A nanobody against a cyanobacterial DUF6883 protein

A proline sits in a turn between two strands, offering a small, rigid, nonpolar ring to whatever approaches. It marks our site on the target, a DUF6883 domain-containing protein from Cyanobacteriota. Every complex here is a computed model, and every outcome is a prediction drawn from those models.

Here is the target: MKLPNGHKADLGDKLERYSLNPDHPKGKHKALLFEKRLGITLKNKDILEQALREAAREGEAEFYKIDPYGTHYDLEFSLKTDVGSSLILSCWIVRVTEDFPRLTNTYPIDP

And here is our starting binder, a nanobody: QVQLVESGGGLVQPGRSLRLSCAASGYISKALIMAWYRQAPGKQRELVASINFEGYTYYADSVKGRFTISRDNGKNTVYLQMNSLKPEDTAVYYCNVGGDSYWGQGTQVTVSS

Folding the sequences together gives this model.
Amino acid sequence: MKLPNGHKADLGDKLERYSLNPDHPKGKHKALLFEKRLGITLKNKDILEQALREAAREGEAEFYKIDPYGTHYDLEFSLKTDVGSSLILSCWIVRVTEDFPRLTNTYPIDP
Amino acid sequence: QVQLVESGGGLVQPGRSLRLSCAASGYISKALIMAWYRQAPGKQRELVASINFEGYTYYADSVKGRFTISRDNGKNTVYLQMNSLKPEDTAVYYCNVGGDSYWGQGTQVTVSS
């Protein structure tokens, strides 16, 4: 199924603060994978941002759970760059107070 | 402007059932969660159950197996089937859409011998 209102997807600052941040205690491993497999860093993050927005609009999301904070979804998509290709996991929440998906996590996964 | 109207509350004996209904008037985004909350005297309002447009549900542990939330997306209506009612279920029950956005006025449920 598609993410609810996926065209309104909000990435916030998740990439800068976490998934592409080489200095984040837990996110640095994701940042390394993005760089090694795809050549993606904070300096060219627009490549990943555009791919995430396209995935949120058109991709096949999977229900993960519903809890007091909202509905959580997982969405896998393939991304290819001039460095390589990888399957990407993106995790989203539609908060109970909102009607659009927010990015909560993203990282490369093995096929 | 959305208005929420609850119905179905009342006084019942322990072990009996009630069915609450809440109809929403006006436009609501289908991405918004519909929910039932309750508030007993002297306690904070608590989430009882929620349901999204796709029909996935959440239940508080205190009501799992006894209460069932459902929604009719065509009528913008949410229901709470309350079975095996206990005195501790006594509260004002509130319909909610979108968290902070829309609240009903509440319907009293009293479970007493």
């Amino acid at each position: 199924m598609k993410l609810p209102n996926g065209h309104k997807a909000d990435l916030g600052d998740k990439l800068e603060r976490y998934s592409l941040n080489p200095d984040h205690p837990k996110g640095k491993h994701k940042a390394l994978l993005f760089e090694k497999r795809l050549g993606i860093t904070l300096k060219n993050k627009d490549i990943l941002e555009q791919a995430l927005r396209e995935a949120a609009r058109e991709g096949e999301a999977e229900f993960y759970k519903i809890d007091p904070y909202g509905t959580h979804y997982d969405l896998e998509f393939s991304l290819k760059t001039d460095v390589g290709s990888s399957l990407i996991l993106s995790c989203w929440i539609v908060r109970v107070t909102e009607d659009f998906p927010r990015l909560t996590n993203t990282y490369p996964i093995d096929p | 402007q959305v208005q929420l109207v609850e119905s179905g509350g009342g006084l019942v004996q322990p072990g009996r059932s009630l069915r609450l209904s809440c109809a929403a008037s006006g436009y609501i985004s289908k991405a918004l969660i519909m929910a039932w909350y309750r508030q007993a005297p002297g306690k904070q309002r608590e989430l009882v159950a929620s349901i999204n447009f796709e029909g996935y549900t959440y239940y508080a542990d205190s009501v799992k197996g006894r209460f069932t939330i459902s929604r009719d997306n065509g009528k913008n209506t949410v229901y709470l089937q309350m079975n095996s009612l206990k005195p501790e279920d006594t509260a004002v029950y509130y319909c909610n859409v979108g968290g902070d956005s829309y609240w009903g006025q509440g319907t009293q449920v009293t479970v007493s011998s």

Numbering runs sequentially along each chain, with no antibody scheme. In the binder's CDR1 loop, Ser29, Ala31 and Leu32 gather around target Asp99, while Ile33 rests on target Gly70 and Val96. In CDR2, Asn52 and Glu54 hydrogen-bond to target Thr71 and Tyr73, respectively, and Tyr56 leans on target Phe63. Binder Tyr58 and framework Leu47 meet that proline, Pro68. In CDR3, Gly99 makes a backbone hydrogen bond with target Val96.

Our first candidate changes isoleucine 33 to methionine and tyrosine 56 to glycine. It comes out far behind the start in the prediction, with no reliable placement on the target. A flexible chain replaces the branched one against target Gly70 and Val96, and the ring against Phe63 disappears. Either could be responsible.

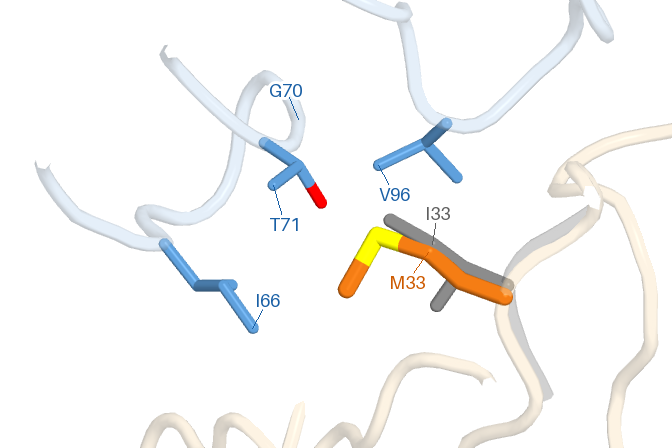
Isoleucine 33 to methionine near target Gly70 and Val96, with the old side chain gray, the new one orange and target residues blue. Throughout, dashed lines are the polar contacts of just the one model drawn; the text follows the consensus of the predictions, so the two can differ.

Next we take alanine 31 to glycine and leucine 32 to tyrosine, and the candidate comes out ahead in the prediction. Tyr32 lies against target Glu98 as well as Asp99. Gly31 only brushes the target, but binder Ser29 gains a hydrogen bond to target Asn5, while binder Glu54 loses its packing on target Tyr73. Perhaps the missing methyl lets the loop settle while the ring covers more surface. Both mutations carry forward into the current lead.

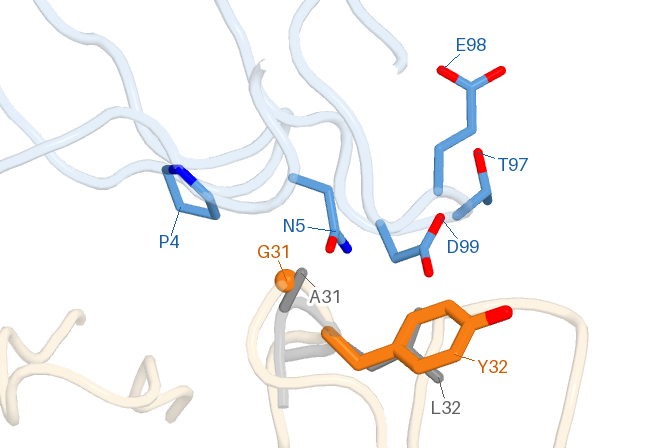
Alanine 31 to glycine and leucine 32 to tyrosine, near target Asn5, Glu98 and Asp99.

Changing tyrosine 56 to glutamate and tyrosine 58 to leucine puts the candidate far behind in the prediction. No convincing complex forms. The two rings cover target Phe63 and the stretch from Ile66 to Pro68, and a charge and a smaller side chain are probably poor substitutes on that largely nonpolar surface.

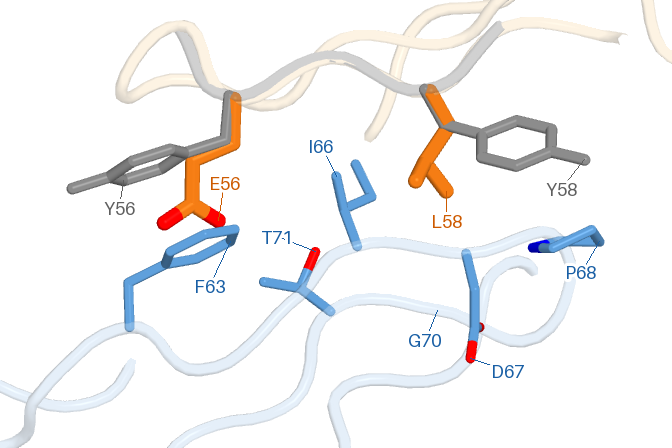
Tyrosine 56 to glutamate and tyrosine 58 to leucine, overlaid on the earlier pose beside target Phe63, Ile66 and Pro68.

With glycine 31 to serine and serine 101 to lysine, the candidate comes out far behind the current lead. Ser31 presses on target Asp99, and binder Ser29 loses its bond to target Asn5. Position 101 just grazes target Thr97 either way. The bond is also absent with alanine at 31, suggesting that even a small side chain there interferes.

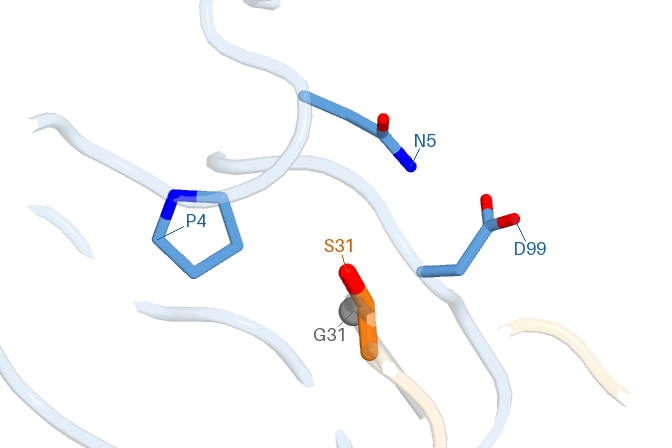
Glycine 31 to serine, beside target Pro4, Asn5 and Asp99.

Now consider serine 29 to lysine with glycine 99 to valine. This pair lands far behind in the prediction, without a dependable pose. Lysine removes the hydroxyl by target Asn5 and Asp99, and branched valine may crowd the backbone pairing with target Val96.

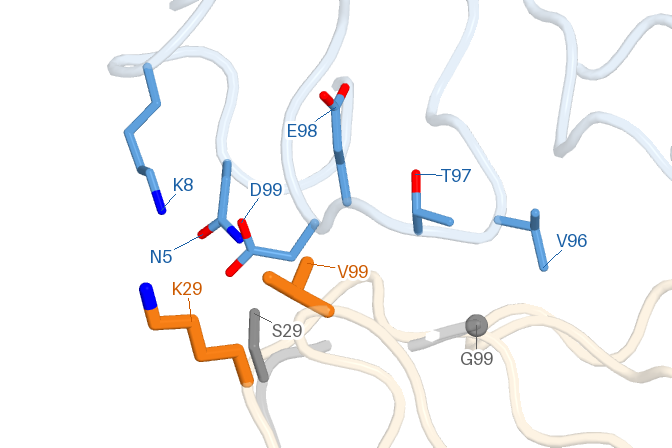
Serine 29 to lysine and glycine 99 to valine, overlaid on the earlier pose near target Asn5, Val96 and Asp99.

Tyrosine 32 to tryptophan, together with tyrosine 56 to glycine, comes out far behind. Despite its size, Trp32 keeps target Asp99 but loses Glu98, and Gly56 hardly reaches target Phe63. Both loops give up packing, so we cannot divide the blame.

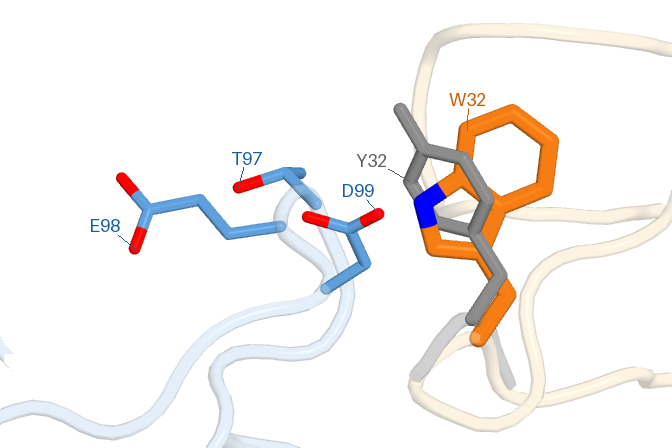
Tyrosine 32 to tryptophan, near target Thr97, Glu98 and Asp99.

The next candidate carries tyrosine 58 to methionine and glycine 99 to asparagine, and the prediction puts it far behind. Its placement is uncertain, so we reason from the old contacts. Methionine lacks the flat face that covers target Ile66, Asp67 and Pro68, and asparagine may disturb the backbone's approach to target Val96.

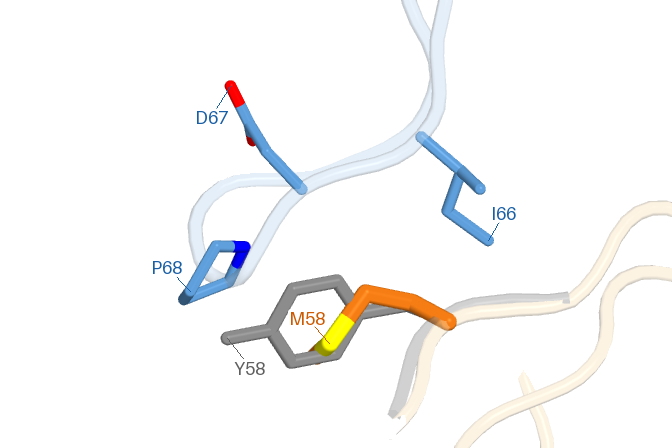
Tyrosine 58 to methionine, beside target Ile66, Asp67 and Pro68.

Pair glycine 31 to serine with aspartate 100 to threonine, and the result falls far behind, with no trustworthy pose. Binder Asp100 only skims target Thr97 in the current lead. Suspicion falls on Ser31, now shared by two poor candidates, though neither tests it alone.

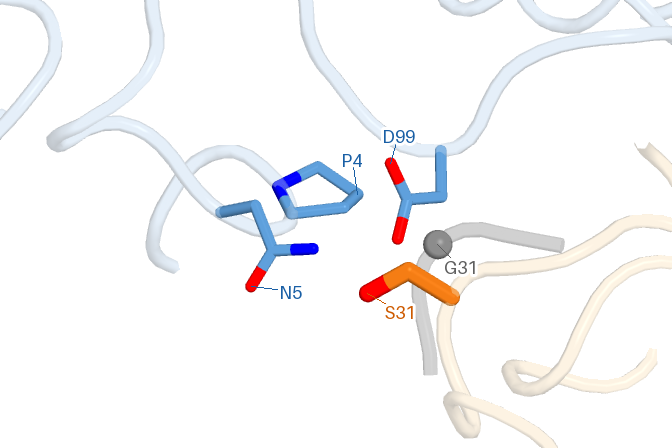
Glycine 31 to serine, with target Pro4, Asn5 and Asp99 nearby.

Glutamate 54 to aspartate and threonine 57 to valine come out behind in the prediction. Glu54 rests on target Met1 and bonds to Tyr73, whereas the shorter aspartate scarcely reaches either, so length appears to matter. Position 57 stays at the fringe of target Ile66. Binder Asn52 picks up a bond to target Tyr73 and binder Tyr56 meets target Met1, apparently without making up the loss.

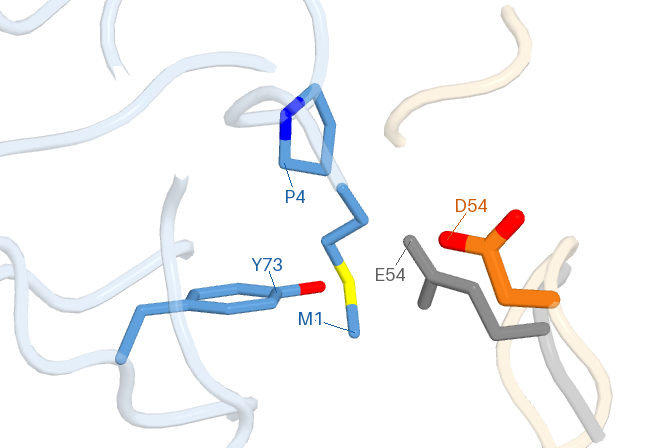
Glutamate 54 to aspartate, near target Met1, Pro4 and Tyr73.

What about serine 29 to arginine and tyrosine 58 to tryptophan? The candidate comes out far behind, and the model cannot place it with confidence. Arginine may be too long for serine's bonds to target Asn5 and Asp99, and tryptophan too bulky for the turn at target Pro68.

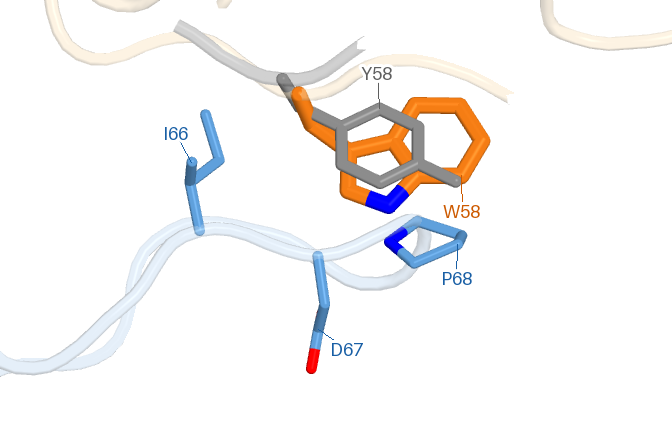
Tyrosine 58 to tryptophan, alongside target Ile66, Asp67 and Pro68.

Tyrosine 56 to phenylalanine with tyrosine 58 to leucine ends up behind in the prediction. Here the binder shifts. Position 56 leaves target Phe63 for Val96, and position 58 leaves the proline turn for target Thr97 and Glu98. Binder Ile33 and Leu47 lose target Gly70 and Pro68, respectively. One or both tyrosines probably help set the orientation.

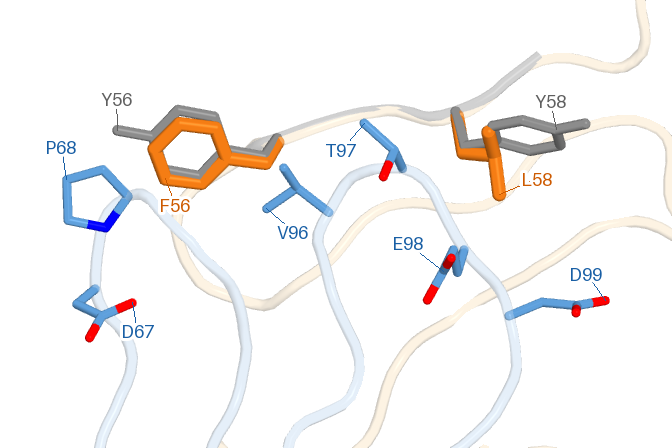
Tyrosine 56 to phenylalanine and tyrosine 58 to leucine near target Val96, Thr97 and Glu98, with the old binder laid onto the new pose.

Combining tyrosine 56 to glutamate with glycine 99 to methionine leaves the candidate far behind in the prediction, with no settled placement. The ring against target Phe63 is gone, and methionine adds bulk where the backbone pairs with target Val96. Either change could unseat the binder.

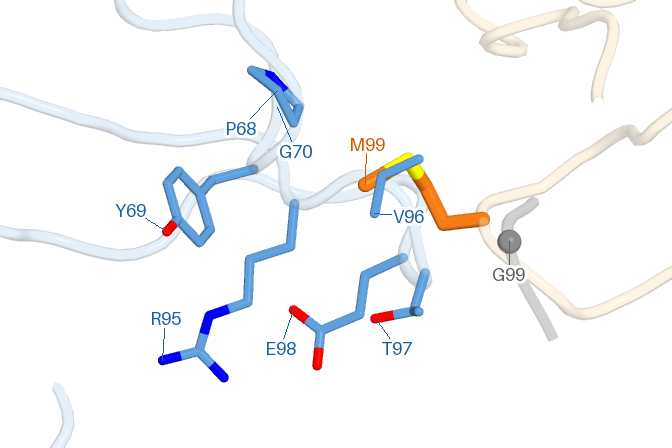
Glycine 99 to methionine, overlaid on the earlier pose near target Pro68, Val96 and Thr97.

Now change serine 50 to leucine and threonine 57 to alanine. This candidate comes out ahead in the prediction. Where Ser50 grazes only target Ile66, leucine also brushes Asp67, Pro68 and Val96, while position 57 remains marginal. Leucine may fill a little nonpolar space, but such light contacts do not fully explain the gain. Both mutations join the current lead.

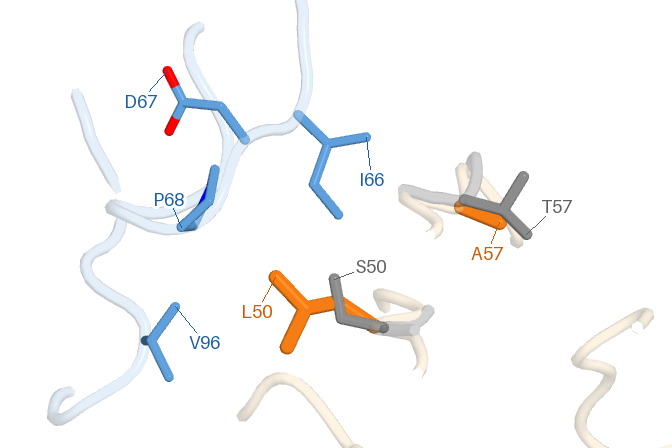
Serine 50 to leucine and threonine 57 to alanine, near target Ile66, Asp67, Pro68 and Val96.

With asparagine 52 to glutamine and tyrosine 56 to arginine, the candidate comes out behind the current lead. Arg56 still lies on target Phe63, but Gln52 trades the bond to target Thr71 for contact with Ile66. Binder Glu54 and Gly99 also lose their hydrogen bonds, which suggests a disturbance spreading across the interface.

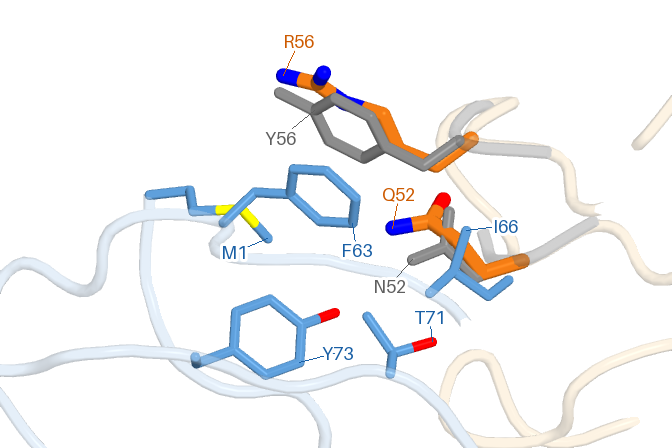
Asparagine 52 to glutamine and tyrosine 56 to arginine, beside target Phe63, Ile66, Thr71 and Tyr73.

Take tyrosine 32 to lysine and glycine 98 to histidine, and the prediction places the candidate far behind. Despite its complementary charge, Lys32 keeps only target Asp99 and loses Glu98. His98 bonds to the backbone of target Pro68 and presses on Val96, which glycine merely grazes. But binder Ile33 shifts from target Val96 to Ile66, and binder Asn52 and Gly99 lose their bonds. The new contacts seem to displace more useful ones.

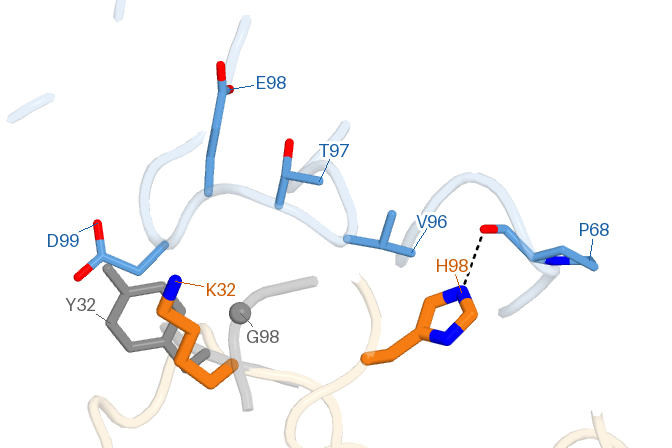
Tyrosine 32 to lysine and glycine 98 to histidine, near target Pro68, Val96, Glu98 and Asp99.

Lysine 30 to arginine with tyrosine 58 to valine comes out far behind in the prediction. Position 30 gives up only a faint touch on target Pro4. Val58 keeps target Asp67 but loses Ile66 and Pro68, probably the greater cost, even though binder Tyr56 now reaches target Ile66.

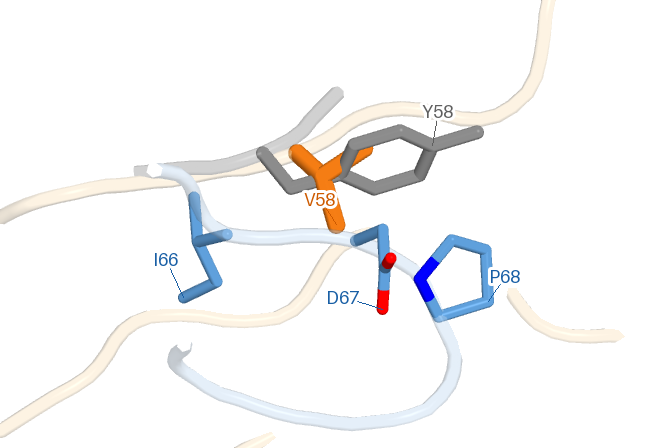
Tyrosine 58 to valine, beside target Ile66, Asp67 and Pro68.

Our best design therefore carries alanine 31 to glycine, leucine 32 to tyrosine, serine 50 to leucine and threonine 57 to alanine. It comes out far ahead of the start in the prediction, with a confidently modelled interface.

Here is its sequence: QVQLVESGGGLVQPGRSLRLSCAASGYISKGYIMAWYRQAPGKQRELVALINFEGYAYYADSVKGRFTISRDNGKNTVYLQMNSLKPEDTAVYYCNVGGDSYWGQGTQVTVSS

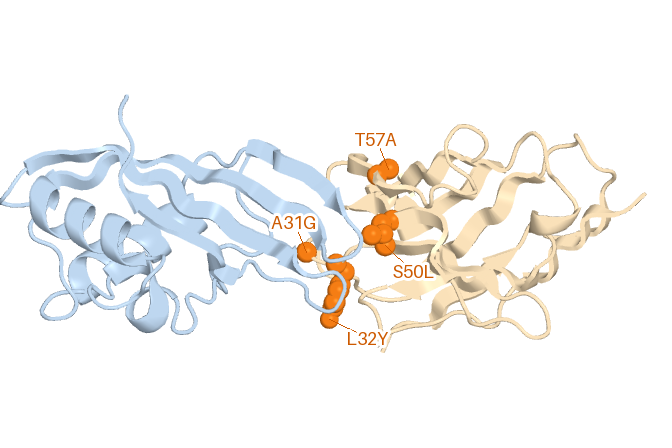
The whole final complex, with the target pale blue, the binder pale orange and the side chains that differ from the start as orange spheres.

So what does this target want from a binder? Since the mutations come in pairs, each preference is an inference. The predictions favor tyrosines at 56 and 58, covering target Phe63 and the Pro68 turn, with nonpolar support from binder Ile33, Leu47 and perhaps Leu50. They favor polar side chains of matching reach: Ser29 for target Asn5 and Asp99, Asn52 for target Thr71, and Glu54 for target Tyr73. They also favor tyrosine at 32 against target Glu98 and Asp99, and glycines at binder positions 31, 98 and 99, the last pairing its backbone with target Val96. They weigh against crowding those glycines, replacing the tyrosines, and lengthening or shortening the side chains that already make hydrogen bonds.